Side-chain replacements in a minibinder against a YecA family protein

The target was a YecA family protein from Gammaproteobacteria.

Target sequence: MSAVNLPDFEHTLAIAQGNLEAPELAECHGIVCGLLCRLPDASLDVFVGLLDMLELVNTPGPGLKMSLEELLNSSRAQLADEDLGLALWLPNDDEGLEERTMALSQWCSGFLAGLGSSGDDTLKAMSDDANDGLKDLQQISTADVSDTDESEEDENAFVEIVEYIRVVILMIREDLRGPDGEDLIH

Starting binder sequence: MEDFTVEEAKELLREVRERGRGAELAAALELYISYAERPGYSESIVRHRLFIVRALYRIYKRRLAR

Folding the sequences together gives this model.
């Protein structure tokens, strides 16, 4: 259950036509979630600037920029939701499993980039479990998706991995949240 | 991570349901208990479910303290 809905993925993809493919759009959500874990009050200018620096979105037109603002605001709300209503922004379940897995892989890559590859002080605040989760995100971001089958068991595995990532993100966000020394070490 | 026995998980599930907060933790506890009590369960599946429970419990405790 989510207090706030993310923008419609397919609608945003249509707006981004010619600029972003579906895995790259999912990556944008990963980036903003990683950014918000370390900078909860990040402005749209900071978010768009990061997308520009990563050469993912260099000058969004008004429609795409509005969608990115909606994504930023809804993502911030979901990460702060006391009922843990974070959802990963991914292609529709109607899409093939290989395509959704590629999007998930790029989502994880985006999260790592948004969290900051050079943010040593940020990572020092995290628990062992959060750091283990981060290593798993790293592995998922480099995973070879060509081995994916369209079986019911592979669909169930995908659902479980998405749930795992969601929990990892929420744990990282919680670990970085405030000055509680006991929680920062655990 | 080996902190939660099945009995401890059941106790926590009861507490979470009474408080009316932590629906995600309650759902994770239900799944963990289900897998842990199943004859011939996969060790890796139970370990995965326990990780999710521990992570959500940590979040729950910190938010409850606020």
């Amino acid at each position: 259950m989510s207090a706030v809905n993310l923008p419609d993925f397919e609608h945003t993809l249509a707006i981004a036509q010619g600029n972003l493919e579906a895995p790259e759009l999912a990556e944008c959500h990963g980036i903003v979630c990683g950014l918000l874990c370390r900078l909860p009050d990040a402005s749209l200018d900071v978010f768009v600037g990061l997308l520009d620096m990563l050469e993912l979105v260099n000058t969004p037109g008004p429609g795409l920029k509005m969608s990115l603002e909606e994504l930023l605001n809804s993502s911030r709300a979901q990460l702060a939701d006391e009922d843990l209503g974070l959802a990963l922004w991914l292609p529709n379940d109607d899409e093939g499993l290989e395509e959704r897995t590629m999007a998930l892989s790029q989502w994880c890559s985006g999260f790592l980039a948004g969290l900051g590859s050079s943010g040593d002080d940020t990572l020092k605040a995290m628990s062992d479990d959060a750091n283990d989760g981060l290593k798993d995100l790293q592995q998922i971001s480099t995973a070879d998706v060509s081995d994916t089958d369209e079986s019911e068991e592979d669909e169930n595995a995908f659902v479980e991995i998405v749930e795992y990532i969601r929990v990892v993100i929420l744990m990282i966000r919680e670990d970085l949240r405030g000055p509680d020394g006991e929680d920062l070490i655990h | 991570m080996e902190d939660f026995t099945v009995e401890e998980a059941k106790e926590l599930l009861r507490e979470v349901r009474e408080r009316g907060r932590g629906a995600e933790l309650a759902a994770a506890l239900e799944l963990y208990i289900s897998y842990a009590e199943r004859p011939g369960y996969s060790e890796s599946i139970v370990r995965h479910r326990l990780f999710i429970v521990r992570a959500l419990y940590r979040i729950y405790k910190r938010r409850l303290a606020r």

All structures and binding changes described here were computed, not measured.

The first mutant changed the binder's Ile52 to Val and Arg62 to Val, both in helix 3. Ile52 had rested against target Val167, and Arg62 had hydrogen-bonded to the backbone of target Glu174. The mutant was predicted to hold the target less well, so the starting design remained the incumbent, the best design so far. No reliable pose emerged to show which replacement mattered.

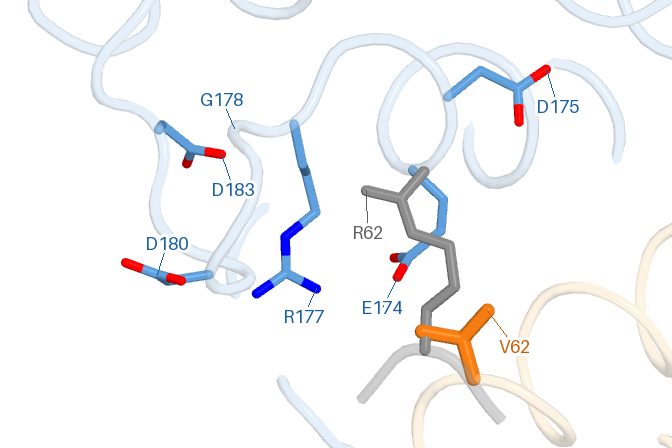
Arg62 to Val near target Glu174 and Asp175, with the old side chain gray, the new one orange and target residues blue. The close-ups each come from a single predicted structure, whose polar contacts are dashed; only those that persist from model to model count as bonds in the text.

Next came Ala55 to Val with Arg62 to Tyr, at helix 3 positions facing target Met171 and Glu174, respectively. Modelled binding worsened, and the incumbent stayed. The binder could not be placed with confidence, though crowding by valine or the loss of positive charge near acidic residues might have contributed.

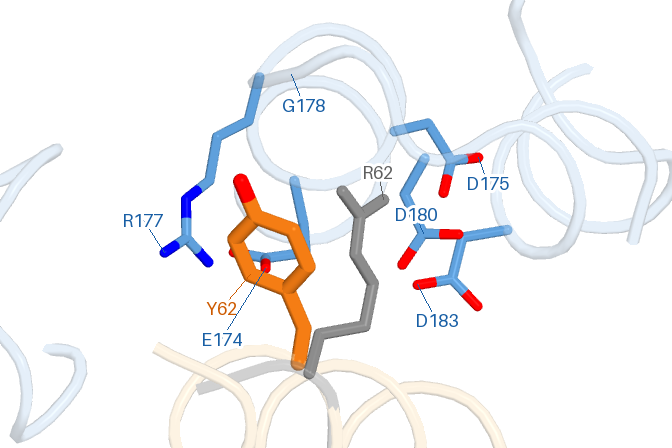
Arg62 to Tyr, laid onto the earlier pose, near target Glu174 and Asp175.

Another mutant altered the same contacts through Ala55 to Pro and Arg62 to Lys. The computed complex seemed more tightly bound, and this became the incumbent. Pro55 reached target Val167 as well as Met171, while Lys62 kept touching target Glu174 and formed a salt bridge and backbone hydrogen bond with Asp175. Elsewhere, binder Ile52 gained contact with target Tyr164, and binder Phe51 left Met171. Better hydrophobic packing and charge pairing were both plausible causes, but neither replacement was tested alone.

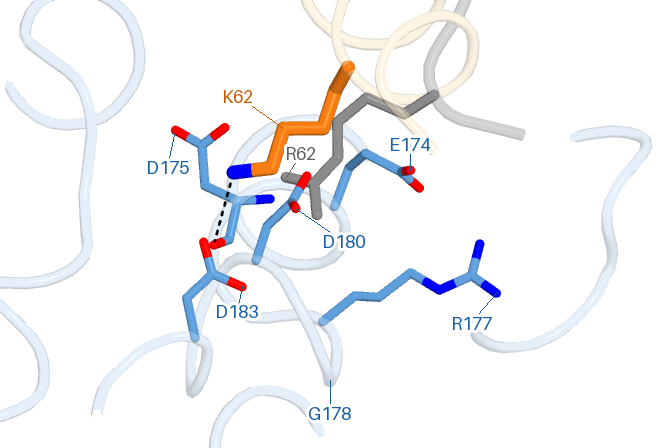
Arg62 to Lys near target Glu174 and Asp175.

Phe51 to Glu replaced a helix 3 ring that lay against target Tyr164. The mutant was predicted to associate more readily and became the incumbent. Glu51 still touched Tyr164, and binder Lys62 lost its hydrogen bond to target Asp175, so the contacts did not explain the gain.

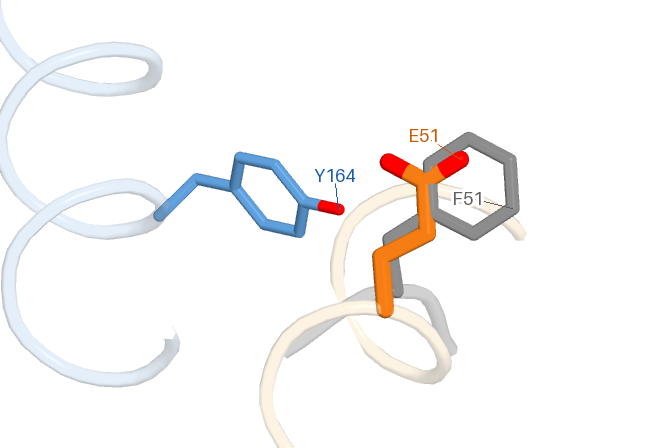
Phe51 to Glu beside target Tyr164.

Ala65 to Phe enlarged a residue at the end of helix 3 that only grazed target Pro179. According to the prediction, it made the binder far worse at holding the target, and it was dropped. The binder adopted a different pose, with Phe65 against target Thr101, Ile140, Ala143, Val145 and Ile161. The ring may have favored a competing hydrophobic patch.

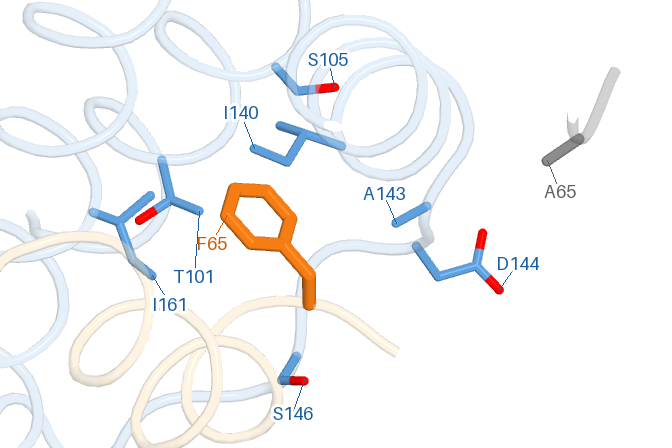
Ala65 to Phe near target Ile140, Ala143 and Ile161, with the old binder laid onto the new pose.

Ile52 to Val was then tried alone, trimming a side chain that touched target Glu163, Tyr164 and Val167. Predicted binding stayed about the same, and the incumbent kept Ile52. Val52 retained Glu163 and Val167 but lost Tyr164, apparently a dispensable contact. This cast suspicion on Arg62 to Val in the first mutant, although the surrounding sequence had since changed.

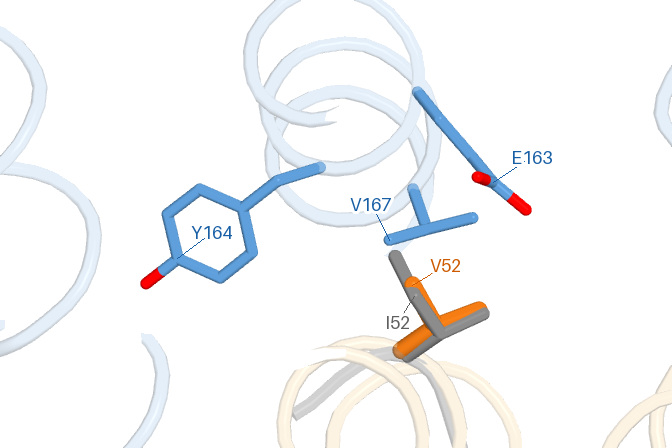
Ile52 to Val among target Glu163, Tyr164 and Val167.

Arg49 to Asn replaced a helix 3 residue that formed a salt bridge with target Glu163. The modelled complex seemed more loosely bound, so Arg49 stayed. Asn49 made no lasting target contact, probably because a short, neutral amide could match neither arginine's reach nor its charge.

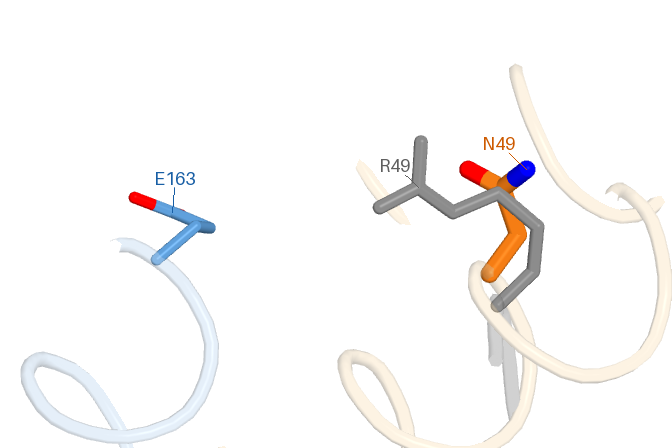
Arg49 to Asn near target Glu163.

The next mutant combined Glu24 to Ala in helix 2 with Arg63 to Glu in helix 3. Glu24 had touched target Leu84 and paired with Arg166, while Arg63 had formed salt bridges with target Glu82 and Glu174. Association was predicted to be far poorer, and neither replacement was kept. No dependable pose was found. Removing a charge pair and placing an acid among acids could each have been costly.

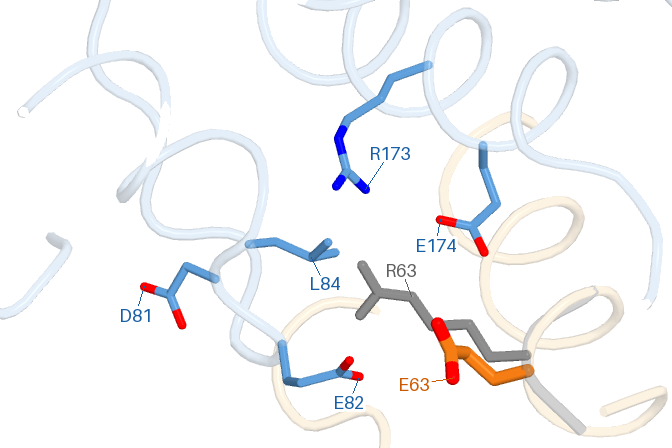
Arg63 to Glu, laid onto the earlier pose, near target Glu82 and Glu174.

Pro55 to Tyr came with Arg58 to Leu in the middle of helix 3. Pro55 had sat on target Val167 and Met171, while Arg58 had touched Met171, hydrogen-bonded to target Ser127 and paired with Asp175. The predicted hold was far weaker, and the incumbent stood. The pose shifted, neither new side chain kept a steady contact, and binder His48 and Arg49 lost their bonds to target Glu163. Tyrosine's bulk, the missing charge or both may have displaced the helix.

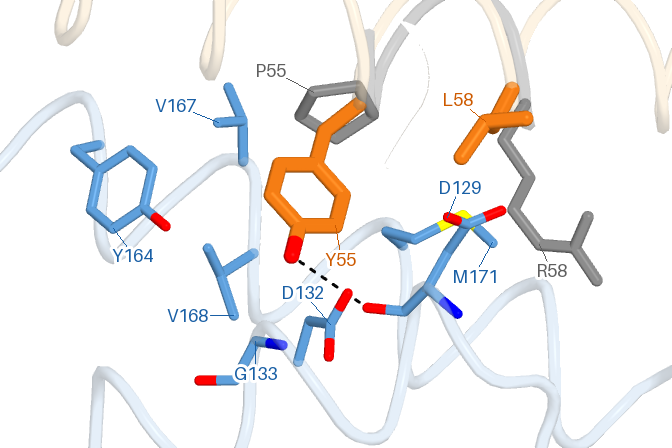
Pro55 to Tyr and Arg58 to Leu near target Asp129, Val167 and Met171.

Pro55 to Phe changed only the residue resting on target Val167 and Met171. Computed binding worsened sharply, so proline stayed. The model gave no trustworthy pose, but the result suggested that this patch had little room for a large ring, even a hydrophobic one.

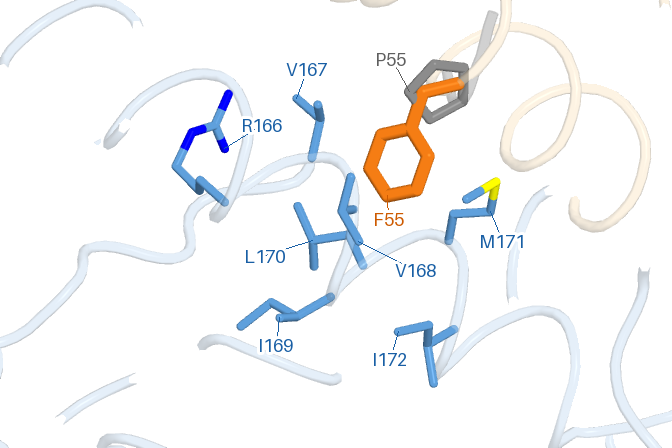
Pro55 to Phe, laid onto the earlier pose, near target Val167 and Met171.

Pro55 to Val was paired with Ala65 to Phe, altering that same contact and the glancing one with target Pro179. The predicted complex was far looser, and both were discarded. Its arrangement was uncertain. Because Phe65 had been damaging alone, the loss could not be pinned on valine.

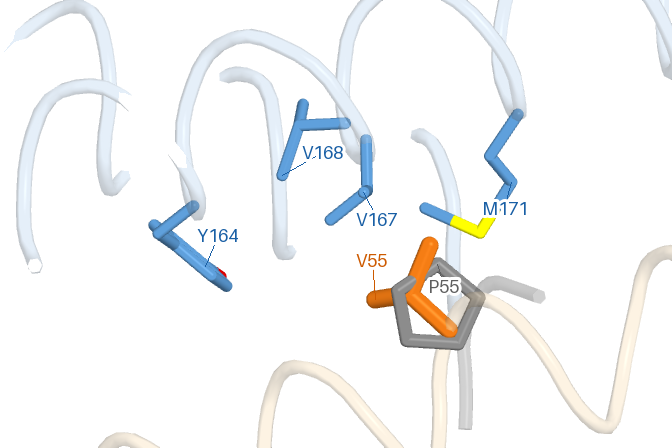
Pro55 to Val near target Val167 and Met171.

Ile59 to Tyr and Lys62 to Tyr followed, on neighboring turns of helix 3. Ile59 had nestled against target Leu170, Met171 and Glu174, and Lys62 also touched Glu174. This mutant was expected to associate far less readily than the incumbent and was set aside. With no convincing pose, crowding at position 59 and lost charge at 62 remained only possible explanations.

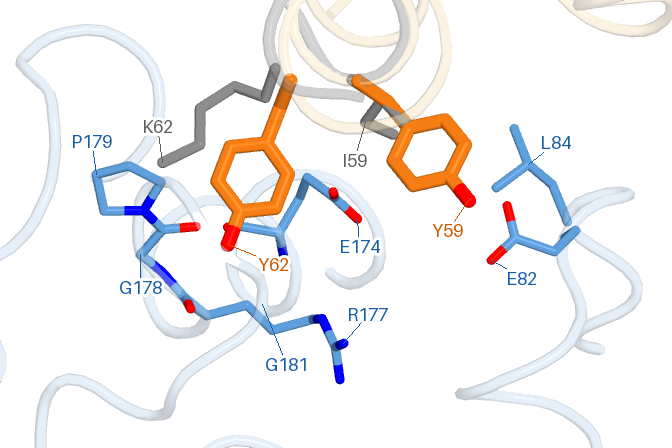
Ile59 to Tyr and Lys62 to Tyr, laid onto the earlier pose, near target Leu84, Glu174 and Arg177.

Arg54 to Lys preserved the charge of a helix 3 residue that just brushed target Asp129. It was predicted to improve the binder's hold, and this mutant became the incumbent. Lys54 had no persistent target contact, while binder His48 gained packing against target Glu163 and binder Arg58 lost packing against target Ser127. The benefit may have been indirect, as the contacts offered no clear cause.

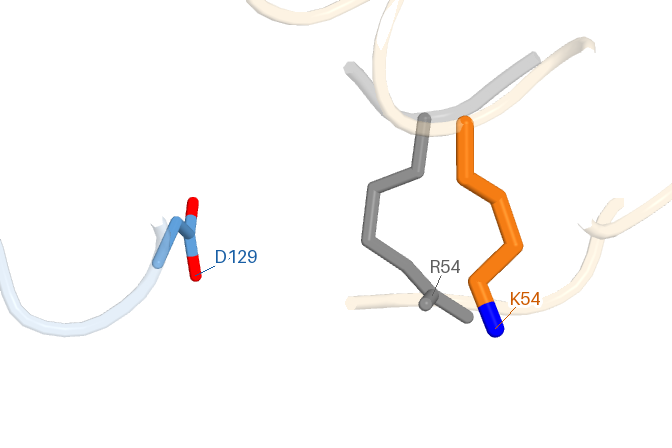
Arg54 to Lys near target Asp129.

His48 to Phe replaced a helix 3 residue that lay against target Glu160 and Glu163 and hydrogen-bonded to the latter. Modelled binding worsened, so histidine stayed. Phe48 touched the same glutamates without the hydrogen bond, suggesting that this acidic spot preferred a polar ring.

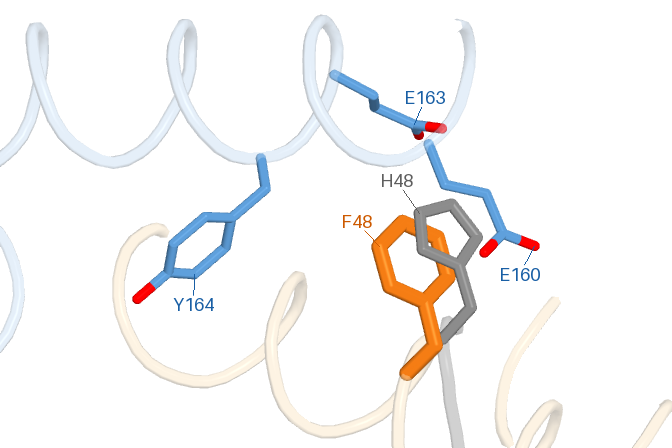
His48 to Phe beside target Glu160 and Glu163.

His48 to Phe was also combined with Ala36 to Asp, at a helix 2 position with no regular target contact. The computed complex seemed looser than the incumbent's, and neither replacement was kept. Asp36 did not engage the target, Phe48 again lacked the hydrogen bond, and binder Glu51 lost contact with target Tyr164. Phe48 alone could have accounted for the decline.

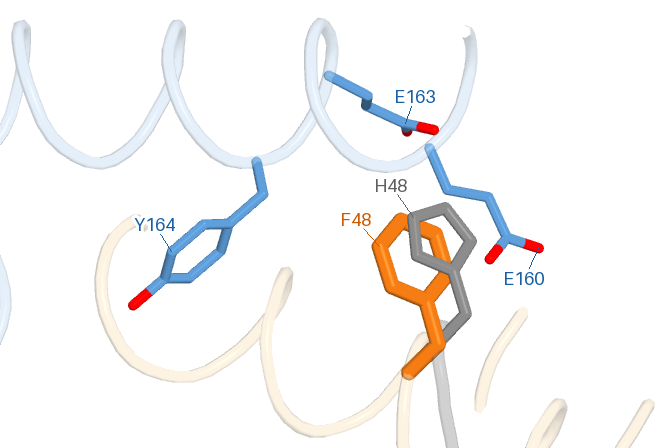
His48 to Phe in the double mutant, near target Glu160, Glu163 and Tyr164.

The best design overall carried Phe51 to Glu, Arg54 to Lys, Ala55 to Pro and Arg62 to Lys. It was predicted to bind far better than the start, with a confidently modelled interface.

Final binder sequence: MEDFTVEEAKELLREVRERGRGAELAAALELYISYAERPGYSESIVRHRLEIVKPLYRIYKKRLAR

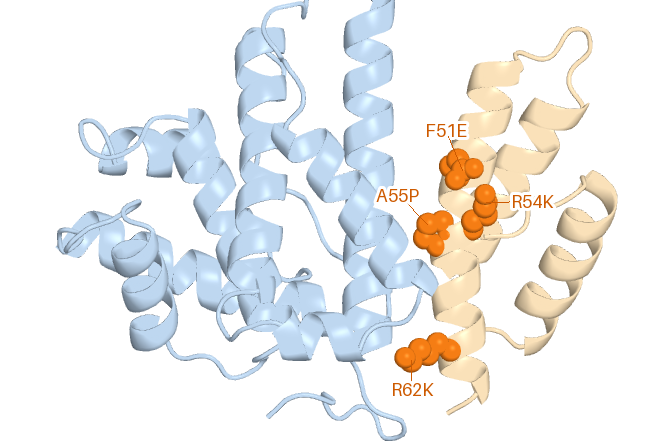
The final complex, with the target pale blue, the binder pale orange and the replaced side chains as orange spheres.

The predictions favored a binder that laid modestly sized nonpolar side chains, Ile52, Pro55, Leu56 and Ile59, across target Tyr164, Val167, Leu170 and Met171. Valine was tolerated at binder position 52, and glutamate was preferred to phenylalanine at 51. Around this core, they favored polar partners for a largely acidic surface: a hydrogen-bonding His48 and a positive Arg49 for target Glu163, and positive Arg58, Lys62 and Arg63 for target Asp129, Asp175, Glu82 and Glu174. Binder Glu24 complemented target Arg166. The evidence for positions 24, 58, 59, 62 and 63 came only from modelled contacts and paired replacements. The changes to avoid, by these predictions, were aromatic rings at binder positions 55 and 65 and the removal of polar partners for the target's acidic residues.